# Fitting an antibody to ferrous iron transport protein A

A surface that mixes positive charges with exposed hydrocarbon poses a chemical choice. Arginine and lysine can pair with carboxylates or lie against nonpolar groups, while leucine, isoleucine and proline offer surface to be shielded from water. The site on ferrous iron transport protein A from Bacillota presented all of these, spread over helix, strand and loop. Every structure and outcome described here was computed, and none of the binders was made or measured in a laboratory.

Target sequence: MELTALPIGESAIITGLKAKGSTRRRLLDLGMIPTTTVEAVRKSPAGDPVAYEVRGTIIALRSEESRLISVRQ

Starting antibody Fv: VH: EVQLVQSGAEVKKPGESLKISCKGSGYTFIDLYVAWVRQMPGKGLEWMGMILLVLGATRYSPSFQGQVTISADKSITTAYLQWSSLKASDTAMYYCARMDGEDGPWLDYWGQGTLVTVSS VL: DIVMTQTPLSSPVTLGQPASISCRSSQSLQDTEGNNYLSWLQQRPGQPPRLLIYKGSNRASGVPDRFSGSGAGTDFTLKISRVEAEDVGVYYCMQTFEIPQTFGGGTKVEIK

Modelled complex:
Amino acid sequence: MELTALPIGESAIITGLKAKGSTRRRLLDLGMIPTTTVEAVRKSPAGDPVAYEVRGTIIALRSEESRLISVRQ
Amino acid sequence: EVQLVQSGAEVKKPGESLKISCKGSGYTFIDLYVAWVRQMPGKGLEWMGMILLVLGATRYSPSFQGQVTISADKSITTAYLQWSSLKASDTAMYYCARMDGEDGPWLDYWGQGTLVTVSS
Amino acid sequence: DIVMTQTPLSSPVTLGQPASISCRSSQSLQDTEGNNYLSWLQQRPGQPPRLLIYKGSNRASGVPDRFSGSGAGTDFTLKISRVEAEDVGVYYCMQTFEIPQTFGGGTKVEIK
Repeated sequence: MELTALPIGESAIITGLKAKGSTRRRLLDLGMIPTTTVEAVRKSPAGDPVAYEVRGTIIALRSEESRLISVRQ
Repeated sequence: EVQLVQSGAEVKKPGESLKISCKGSGYTFIDLYVAWVRQMPGKGLEWMGMILLVLGATRYSPSFQGQVTISADKSITTAYLQWSSLKASDTAMYYCARMDGEDGPWLDYWGQGTLVTVSS
Repeated sequence: DIVMTQTPLSSPVTLGQPASISCRSSQSLQDTEGNNYLSWLQQRPGQPPRLLIYKGSNRASGVPDRFSGSGAGTDFTLKISRVEAEDVGVYYCMQTFEIPQTFGGGTKVEIK
């Protein structure tokens, strides 16, 4: 499934990145690395971006970014 | 089109160091994991660990953590497996295999293997 | 670590007859969407392993349709509908659900 579909308060394992080029490199540098656990922590008041915890760091991703991250539970 | 080519067979003595290689071609290795798999003579397969080439990020099986070092040189699309001090029990065939970082099949392409023989 | 148990250890088969190999995992390999993270590998004598089946039932590119995978959760089966001489070798199941990835002990298919 896409990371965007991960409910707030739940965790998943990253299985891959659909992103290409500079977006892919940025996501890898932020810690969105296949095999890594990610948790959806909270949603902004507008519903986007969503705060995710990965490797002990909180990062905010918009849906156009999070939909490019494949996960599984 | 995709190929993983490993370095040649090695004959070593206990206590010697060794670094073997796995060079990829036919796709972009920089965004992929390369896994190492051991097969002892007459035995099955053992997953040793992996490396994400672009970041040098590694994961080890607990059985191999501290026993080997996995590294990469992304400029030449090459992963390495290294021992600082070989033991006779390290005698085995060592394979590299790729893991697709785009949610594709894992271990879909395999190198030809590197036979490591460690004896007095 | 997820323990993978394969049966039988050896499967002697008459040419043209079916073969069936079982694999059991110590925990479920199925995600919340029903995907099963189980692969089958073939290792012909003197060759590296080759991917046959991934995610339980998907044939890898170039794999003949006489190979099929089935099962879910903790119980999986590889079937060869009509064994050919080139099918001789050792078959391994492998879980890709978590790190470390782990293998079954292997099943030797041979012509009797």

Numbering runs sequentially along each chain rather than by an antibody convention, and binder residues are labelled heavy or light. Each trial was compared with the parent sequence, the best design up to that point.

## Trial 1: heavy A57V

Predicted affinity rose with heavy A57V in CDR-H2. Alanine had made no consistent contact, whereas valine reached the edges of target Ile33 and Arg55. The branched side chain probably covered a little more nonpolar surface, although the contact was light. The edit entered the parent sequence.

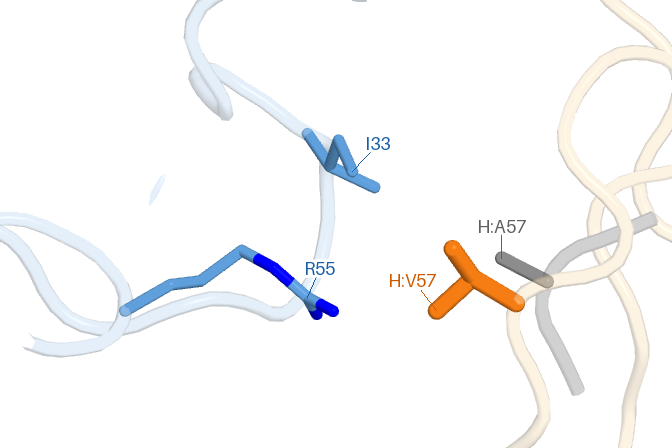
Heavy A57V near target Ile33 and Arg55, with the old side chain in gray, the new one in orange and target residues in blue. Here and below, any dashes link polar atoms that lie close in one sampled model; some don't hold up in repeat predictions, and the text doesn't count them.

## Trial 2: heavy V54D

Heavy V54D, also in CDR-H2, made predicted affinity fall. Valine had grazed Arg25 and Leu28 on the target helix, and the aspartate variant could not be placed reliably. A carboxylate might pair with arginine, but it is costly to strip of water beside a leucine, which may explain the loss. Valine stayed.

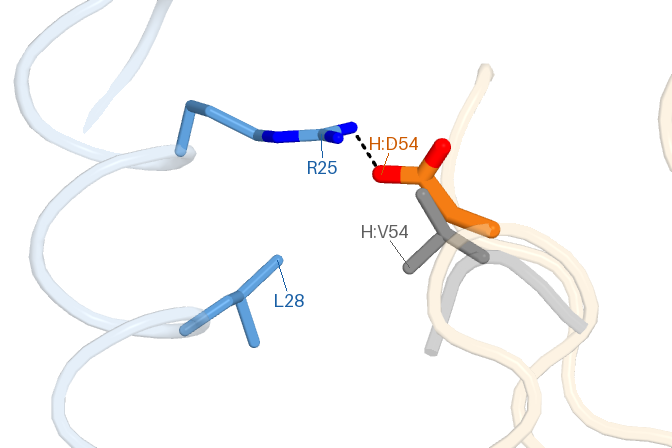
Heavy V54D with target Arg25 and Leu28.

## Trial 3: heavy D31E

In CDR-H1, heavy D31E brought a rise in predicted affinity. Aspartate had rested against target Arg24 and formed a salt bridge with it. Glutamate, one methylene longer, kept the bridge and reached target Leu28. That reach apparently outweighed losses elsewhere: heavy Leu55 left target Leu28, and heavy Glu102 gave up its salt bridge to target Arg24. The edit was carried forward.

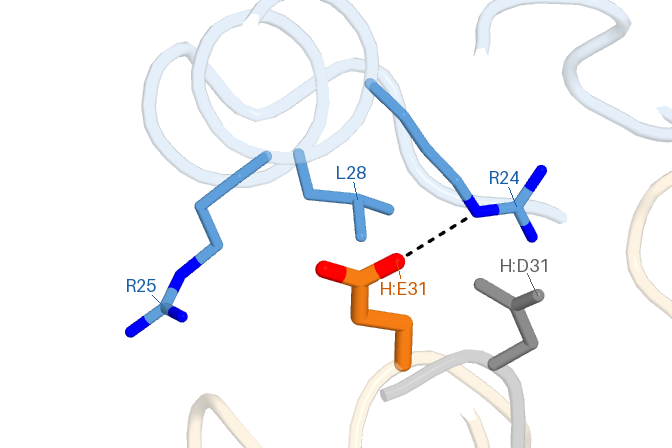
Heavy D31E beside target Arg24, Arg25 and Leu28.

## Trial 4: heavy Y33D

Predicted affinity fell sharply with heavy Y33D in CDR-H1. Tyrosine had lain against target Pro34 and hydrogen-bonded to its backbone, while the variant gave no dependable binding geometry. Aromatic rings fit well against proline, and a short carboxylate could presumably replace neither the ring nor its hydroxyl. The edit was dropped.

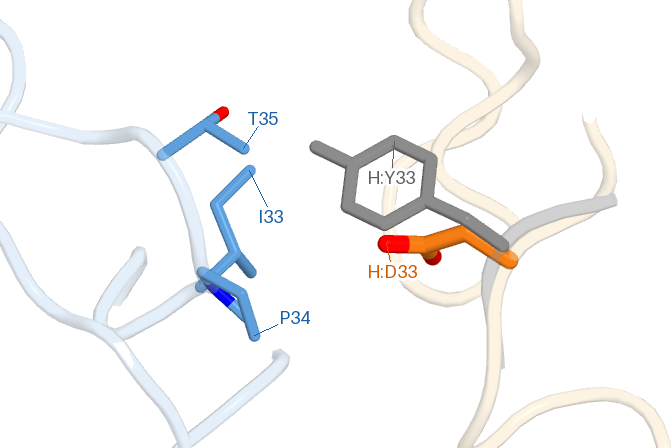
Heavy Y33D, with the variant overlaid on the parent's pose, near target Ile33, Pro34 and Thr35.

## Trial 5: heavy L55Y

The CDR-H2 edit heavy L55Y caused a large fall in predicted affinity. Leucine had made a nonpolar contact with target Ile33. Tyrosine may have been too bulky or too polar for that space, but the variant's placement was too uncertain to show which. Leucine was retained.

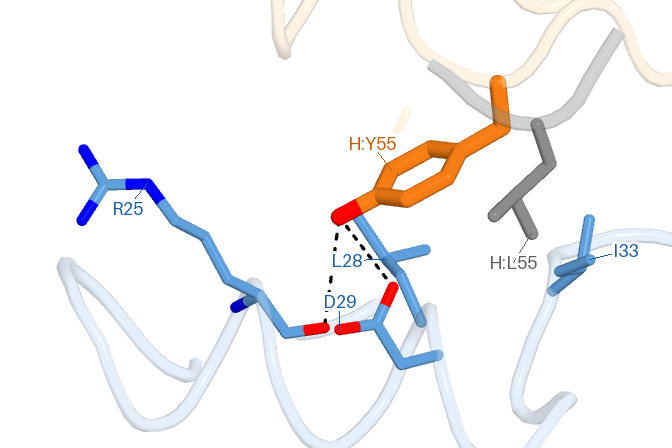
Heavy L55Y among target Arg25, Leu28, Asp29 and Ile33.

## Trial 6: light F97D

With light F97D in CDR-L3, predicted affinity fell steeply. Phenylalanine had pressed against target Arg72, to which it was also linked by a backbone hydrogen bond. Although aspartate offered the opposite charge to that arginine, no trustworthy arrangement of the complex emerged. Losing the broad aromatic face was a plausible cause, and the parent sequence stood.

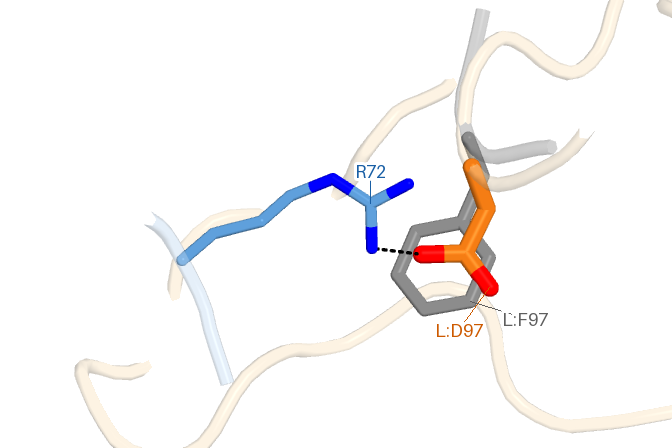
Light F97D next to target Arg72.

## Trial 7: heavy E102Y

Heavy E102Y in CDR-H3 left predicted affinity essentially unchanged. Glutamate had skimmed target Gly16, Leu17, Lys18, Lys20 and Arg24. Tyrosine settled against target Arg24 and hydrogen-bonded to it, and heavy Asp103 gained a hydrogen bond to target Ser70. These gains may only have offset the removal of a negative charge near basic residues. The edit was not adopted.

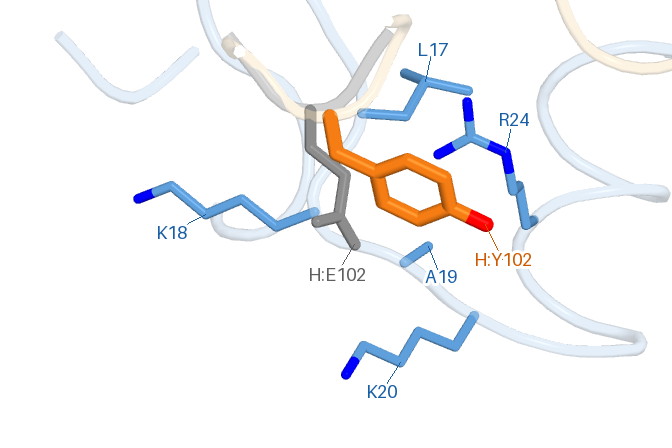
Heavy E102Y with target Leu17, Lys18, Ala19, Lys20 and Arg24.

## Trial 8: heavy G101R

A fall in predicted affinity followed heavy G101R in CDR-H3. Glycine had formed a main-chain hydrogen bond with the backbone of target Leu17, whereas arginine found no lasting partner. Heavy Asp103 lost its hydrogen bond to target Thr15, heavy Val54 left target Arg25, and heavy Tyr33 shifted from target Pro34 to Thr35. A long cation probably prevented the loop's close approach to this basic surface. Glycine stayed.

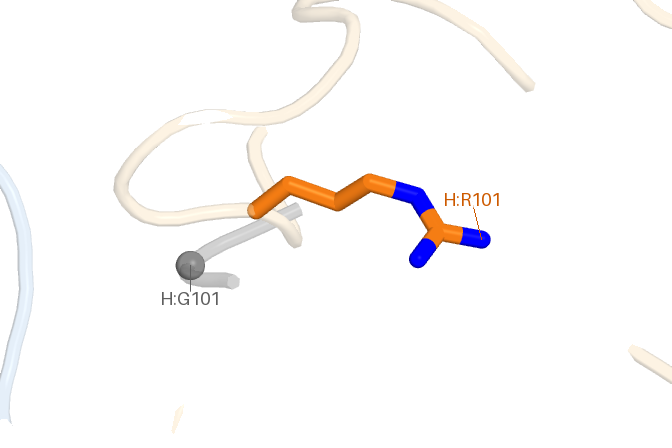
Heavy G101R, with the old binder overlaid on the new pose and no target residue near enough to draw.

## Trial 9: heavy L32E and V54L

Heavy L32E in CDR-H1 and heavy V54L in CDR-H2 were made together, and predicted affinity rose. Heavy Leu32 had brushed target Arg24, while its replacement held no regular contact. Heavy Leu54 kept valine's contact with target Arg25 and extended to target Leu28. Heavy Glu31 also closed against target Arg24 and Arg25, and heavy Lys74 no longer sat near the like charge of target Arg25.

Fuller coverage of the helix and a more negative loop could each have helped, so neither edit could be credited alone. Both joined the parent sequence.

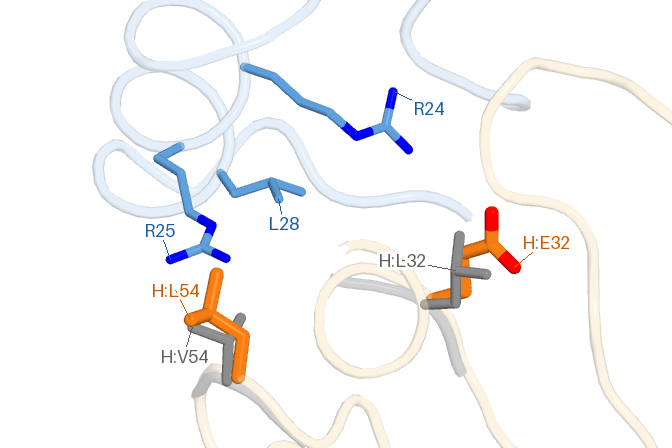
Heavy L32E and V54L near target Arg24, Arg25 and Leu28.

## Trial 10: heavy Y33A

Predicted affinity fell when heavy Y33A shortened this CDR-H1 side chain to a methyl group. The contact with target Pro34 and the hydrogen bond to its backbone disappeared, and heavy Glu31 fitted less closely against target Arg24. New contacts from heavy Leu55 to target Ile33 and heavy Val57 to target Arg55 did not compensate. Taken with heavy Y33D, this suggested that removing the tyrosine was costly and that an acid added a further penalty. Tyrosine was kept.

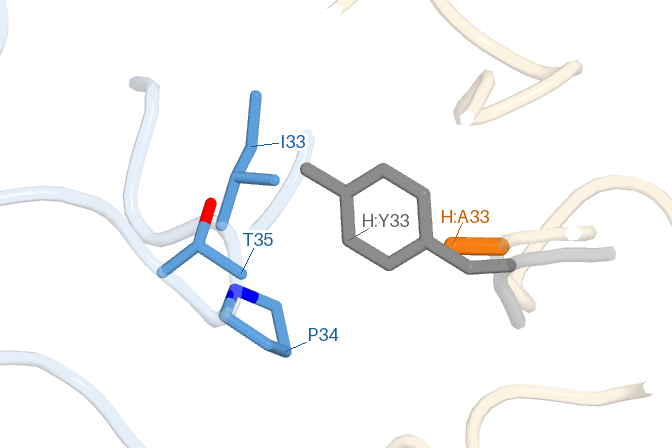
Heavy Y33A beside target Ile33, Pro34 and Thr35.

## Trial 11: heavy L54F

After heavy L54F in CDR-H2, predicted affinity held about level. Phenylalanine covered target Arg25 and Leu28, as leucine had, and also reached target Asp29. Heavy Tyr33 and Leu55 gained contact with target Ile33 as heavy Val57 lost it, and heavy Leu55 also met target Leu28. The position seemed to accommodate a larger nonpolar group without rewarding it, and leucine remained.

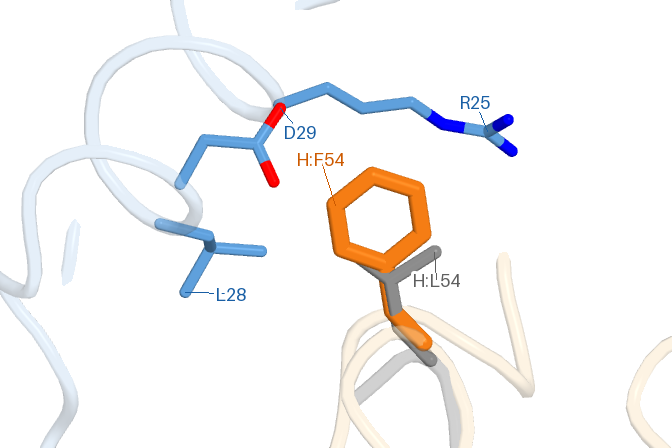
Heavy L54F with target Arg25, Leu28 and Asp29.

## Trial 12: heavy G101E

Heavy G101E in CDR-H3 produced a steep fall in predicted affinity. Glutamate preserved the main-chain bond to target Leu17, exchanged glycine's backbone hydrogen bond to target Arg24 for a salt bridge, and touched target Pro34. However, heavy Asp103 lost its hold on target Thr15 and Ser70, including the hydrogen bond to the threonine. Making room for a charged side chain likely cost more than the bridge returned. The edit was discarded.

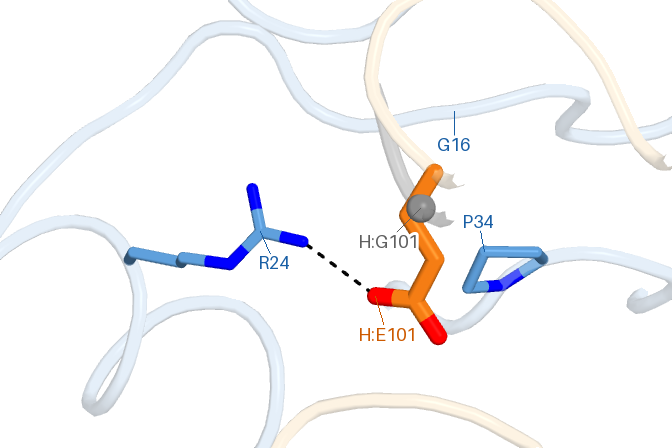
Heavy G101E among target Gly16, Arg24 and Pro34.

## Trial 13: heavy G101D

With the shorter acid of heavy G101D, predicted affinity fell far below that of the parent sequence. Aspartate kept the backbone bond to target Leu17, leaned on target Gly16 and formed a salt bridge with target Arg24. Heavy Glu31 gained a backbone hydrogen bond to that arginine, but heavy Val57 left target Ile33 and heavy Asp103 came away from target Thr15. Every replacement tried here had disturbed neighbouring contacts, whatever its charge, suggesting that the loop needed glycine's small size or backbone freedom. Glycine was retained.

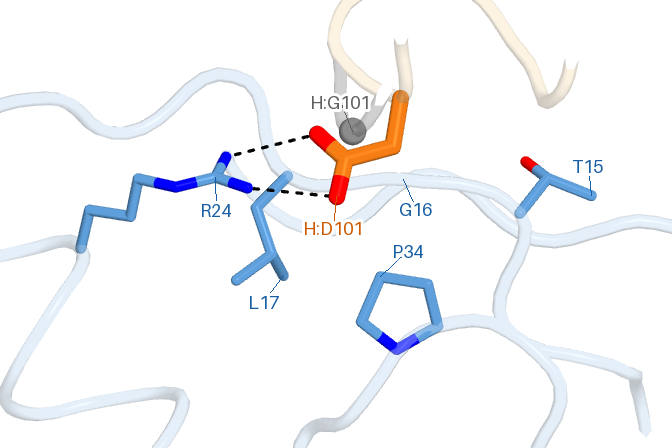
Heavy G101D near target Thr15, Gly16, Leu17, Arg24 and Pro34.

## Trial 14: light F97E

Predicted affinity fell markedly with light F97E in CDR-L3. The backbone hydrogen bond to target Arg72 survived, and a salt bridge replaced the ring's contact with that residue. Since both acids fared badly, the arginine appeared better served by an aromatic face than by a carboxylate, which must shed water to pair with it. Phenylalanine stayed.

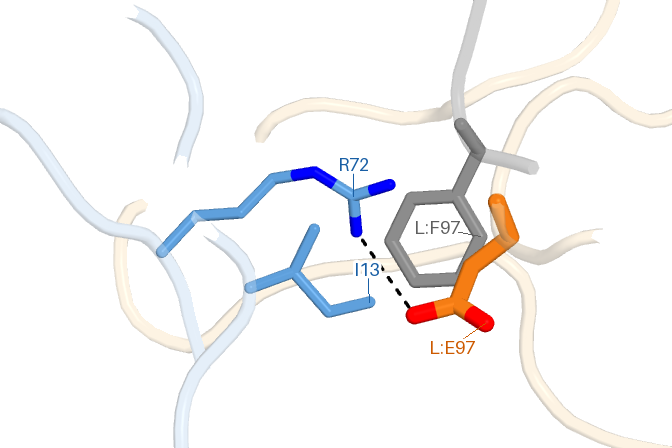
Light F97E with target Ile13 and Arg72.

## Trial 15: heavy R59G

Heavy R59G in CDR-H2 made no appreciable difference to predicted affinity. Arginine had hydrogen-bonded to target Thr35, glycine made no persistent contact, and heavy Glu31 eased away from target Arg24. The hydrogen bond may have been worth little, or removing a positive charge near a basic target may have repaid its loss. The parent sequence was left as it was.

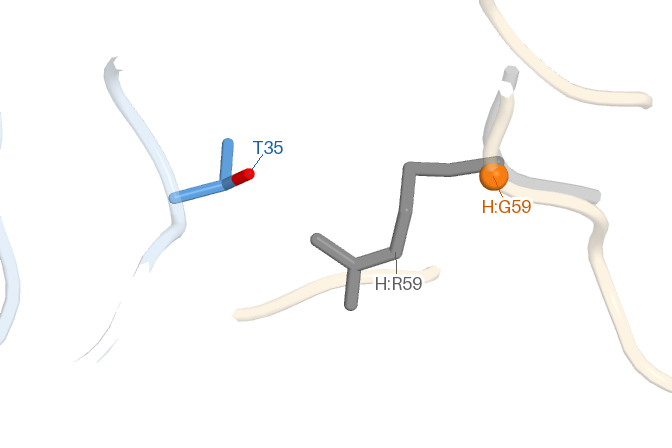
Heavy R59G next to target Thr35.

## Trial 16: heavy L53P

On making heavy L53P in CDR-H2, predicted affinity rose substantially. Neither leucine nor proline engaged the target consistently, so direct contact did not explain the result. Elsewhere, heavy Glu32 gained a salt bridge to target Arg24, heavy Leu55 met target Ile33, and light Tyr37 met target Thr15. Heavy Asp103 and Trp106 lost contact with target Thr15 and Thr35, respectively. Proline restricts backbone rotation and may have held the loop in a shape that positioned its neighbours better. The edit was kept.

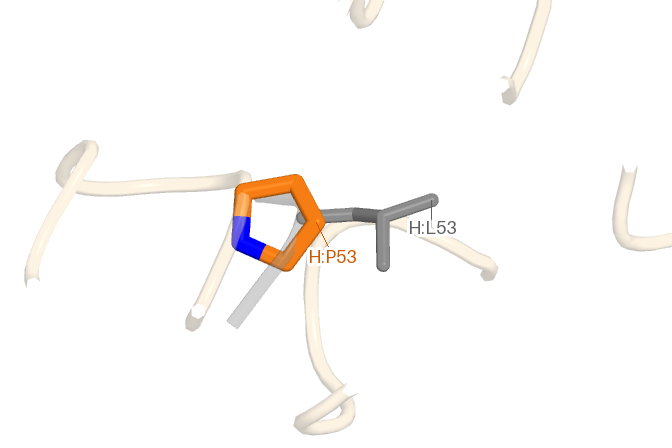
Heavy L53P, with no target residue close enough to be shown.

## The resulting design

The best design overall carried heavy D31E, L32E, L53P, V54L and A57V, with the light chain unchanged. Its predicted affinity was far above that of the start, and its interface was modelled with confidence.

Final sequence: VH: EVQLVQSGAEVKKPGESLKISCKGSGYTFIEEYVAWVRQMPGKGLEWMGMILPLLGVTRYSPSFQGQVTISADKSITTAYLQWSSLKASDTAMYYCARMDGEDGPWLDYWGQGTLVTVSS VL: DIVMTQTPLSSPVTLGQPASISCRSSQSLQDTEGNNYLSWLQQRPGQPPRLLIYKGSNRASGVPDRFSGSGAGTDFTLKISRVEAEDVGVYYCMQTFEIPQTFGGGTKVEIK

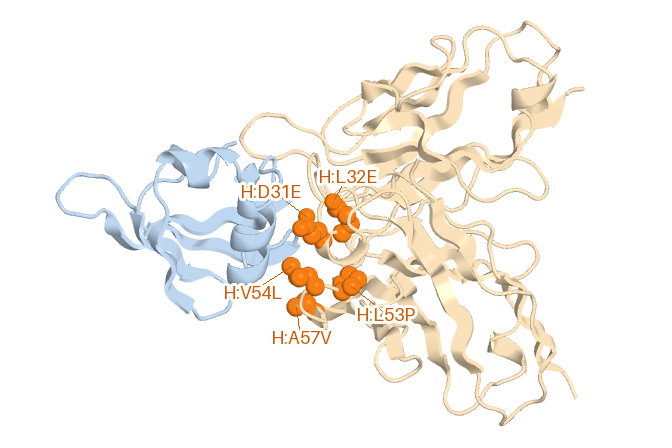
The whole final complex, with the target in pale blue, the binder in pale orange and side chains that differ from the start as orange spheres.

## What this target wants from a binder

Along the target helix, the predictions favored acids facing Arg24 and Arg25, with nonpolar cover over Leu28. Glutamate outperformed aspartate at heavy position 31, while heavy Glu32 and Leu54 were supported as a pair. Heavy position 54 tolerated phenylalanine but not aspartate. Around target Ile33, the preference was for aliphatic side chains at heavy Leu55 and Val57, with heavy Pro53 probably shaping their loop.

The predictions also favored keeping heavy Tyr33 against target Pro34, light Phe97 against target Arg72, and heavy Gly101 at the backbone of target Leu17. Heavy positions 59 and 102 were more forgiving, at least of the substitutions tried. The changes to avoid were tyrosine at heavy position 55, a charged side chain in place of heavy Gly101, and loss of the ring at heavy Tyr33 or light Phe97. On this arginine-rich site, a new salt bridge did not rescue predicted affinity when it displaced an aromatic contact or a closely fitted glycine.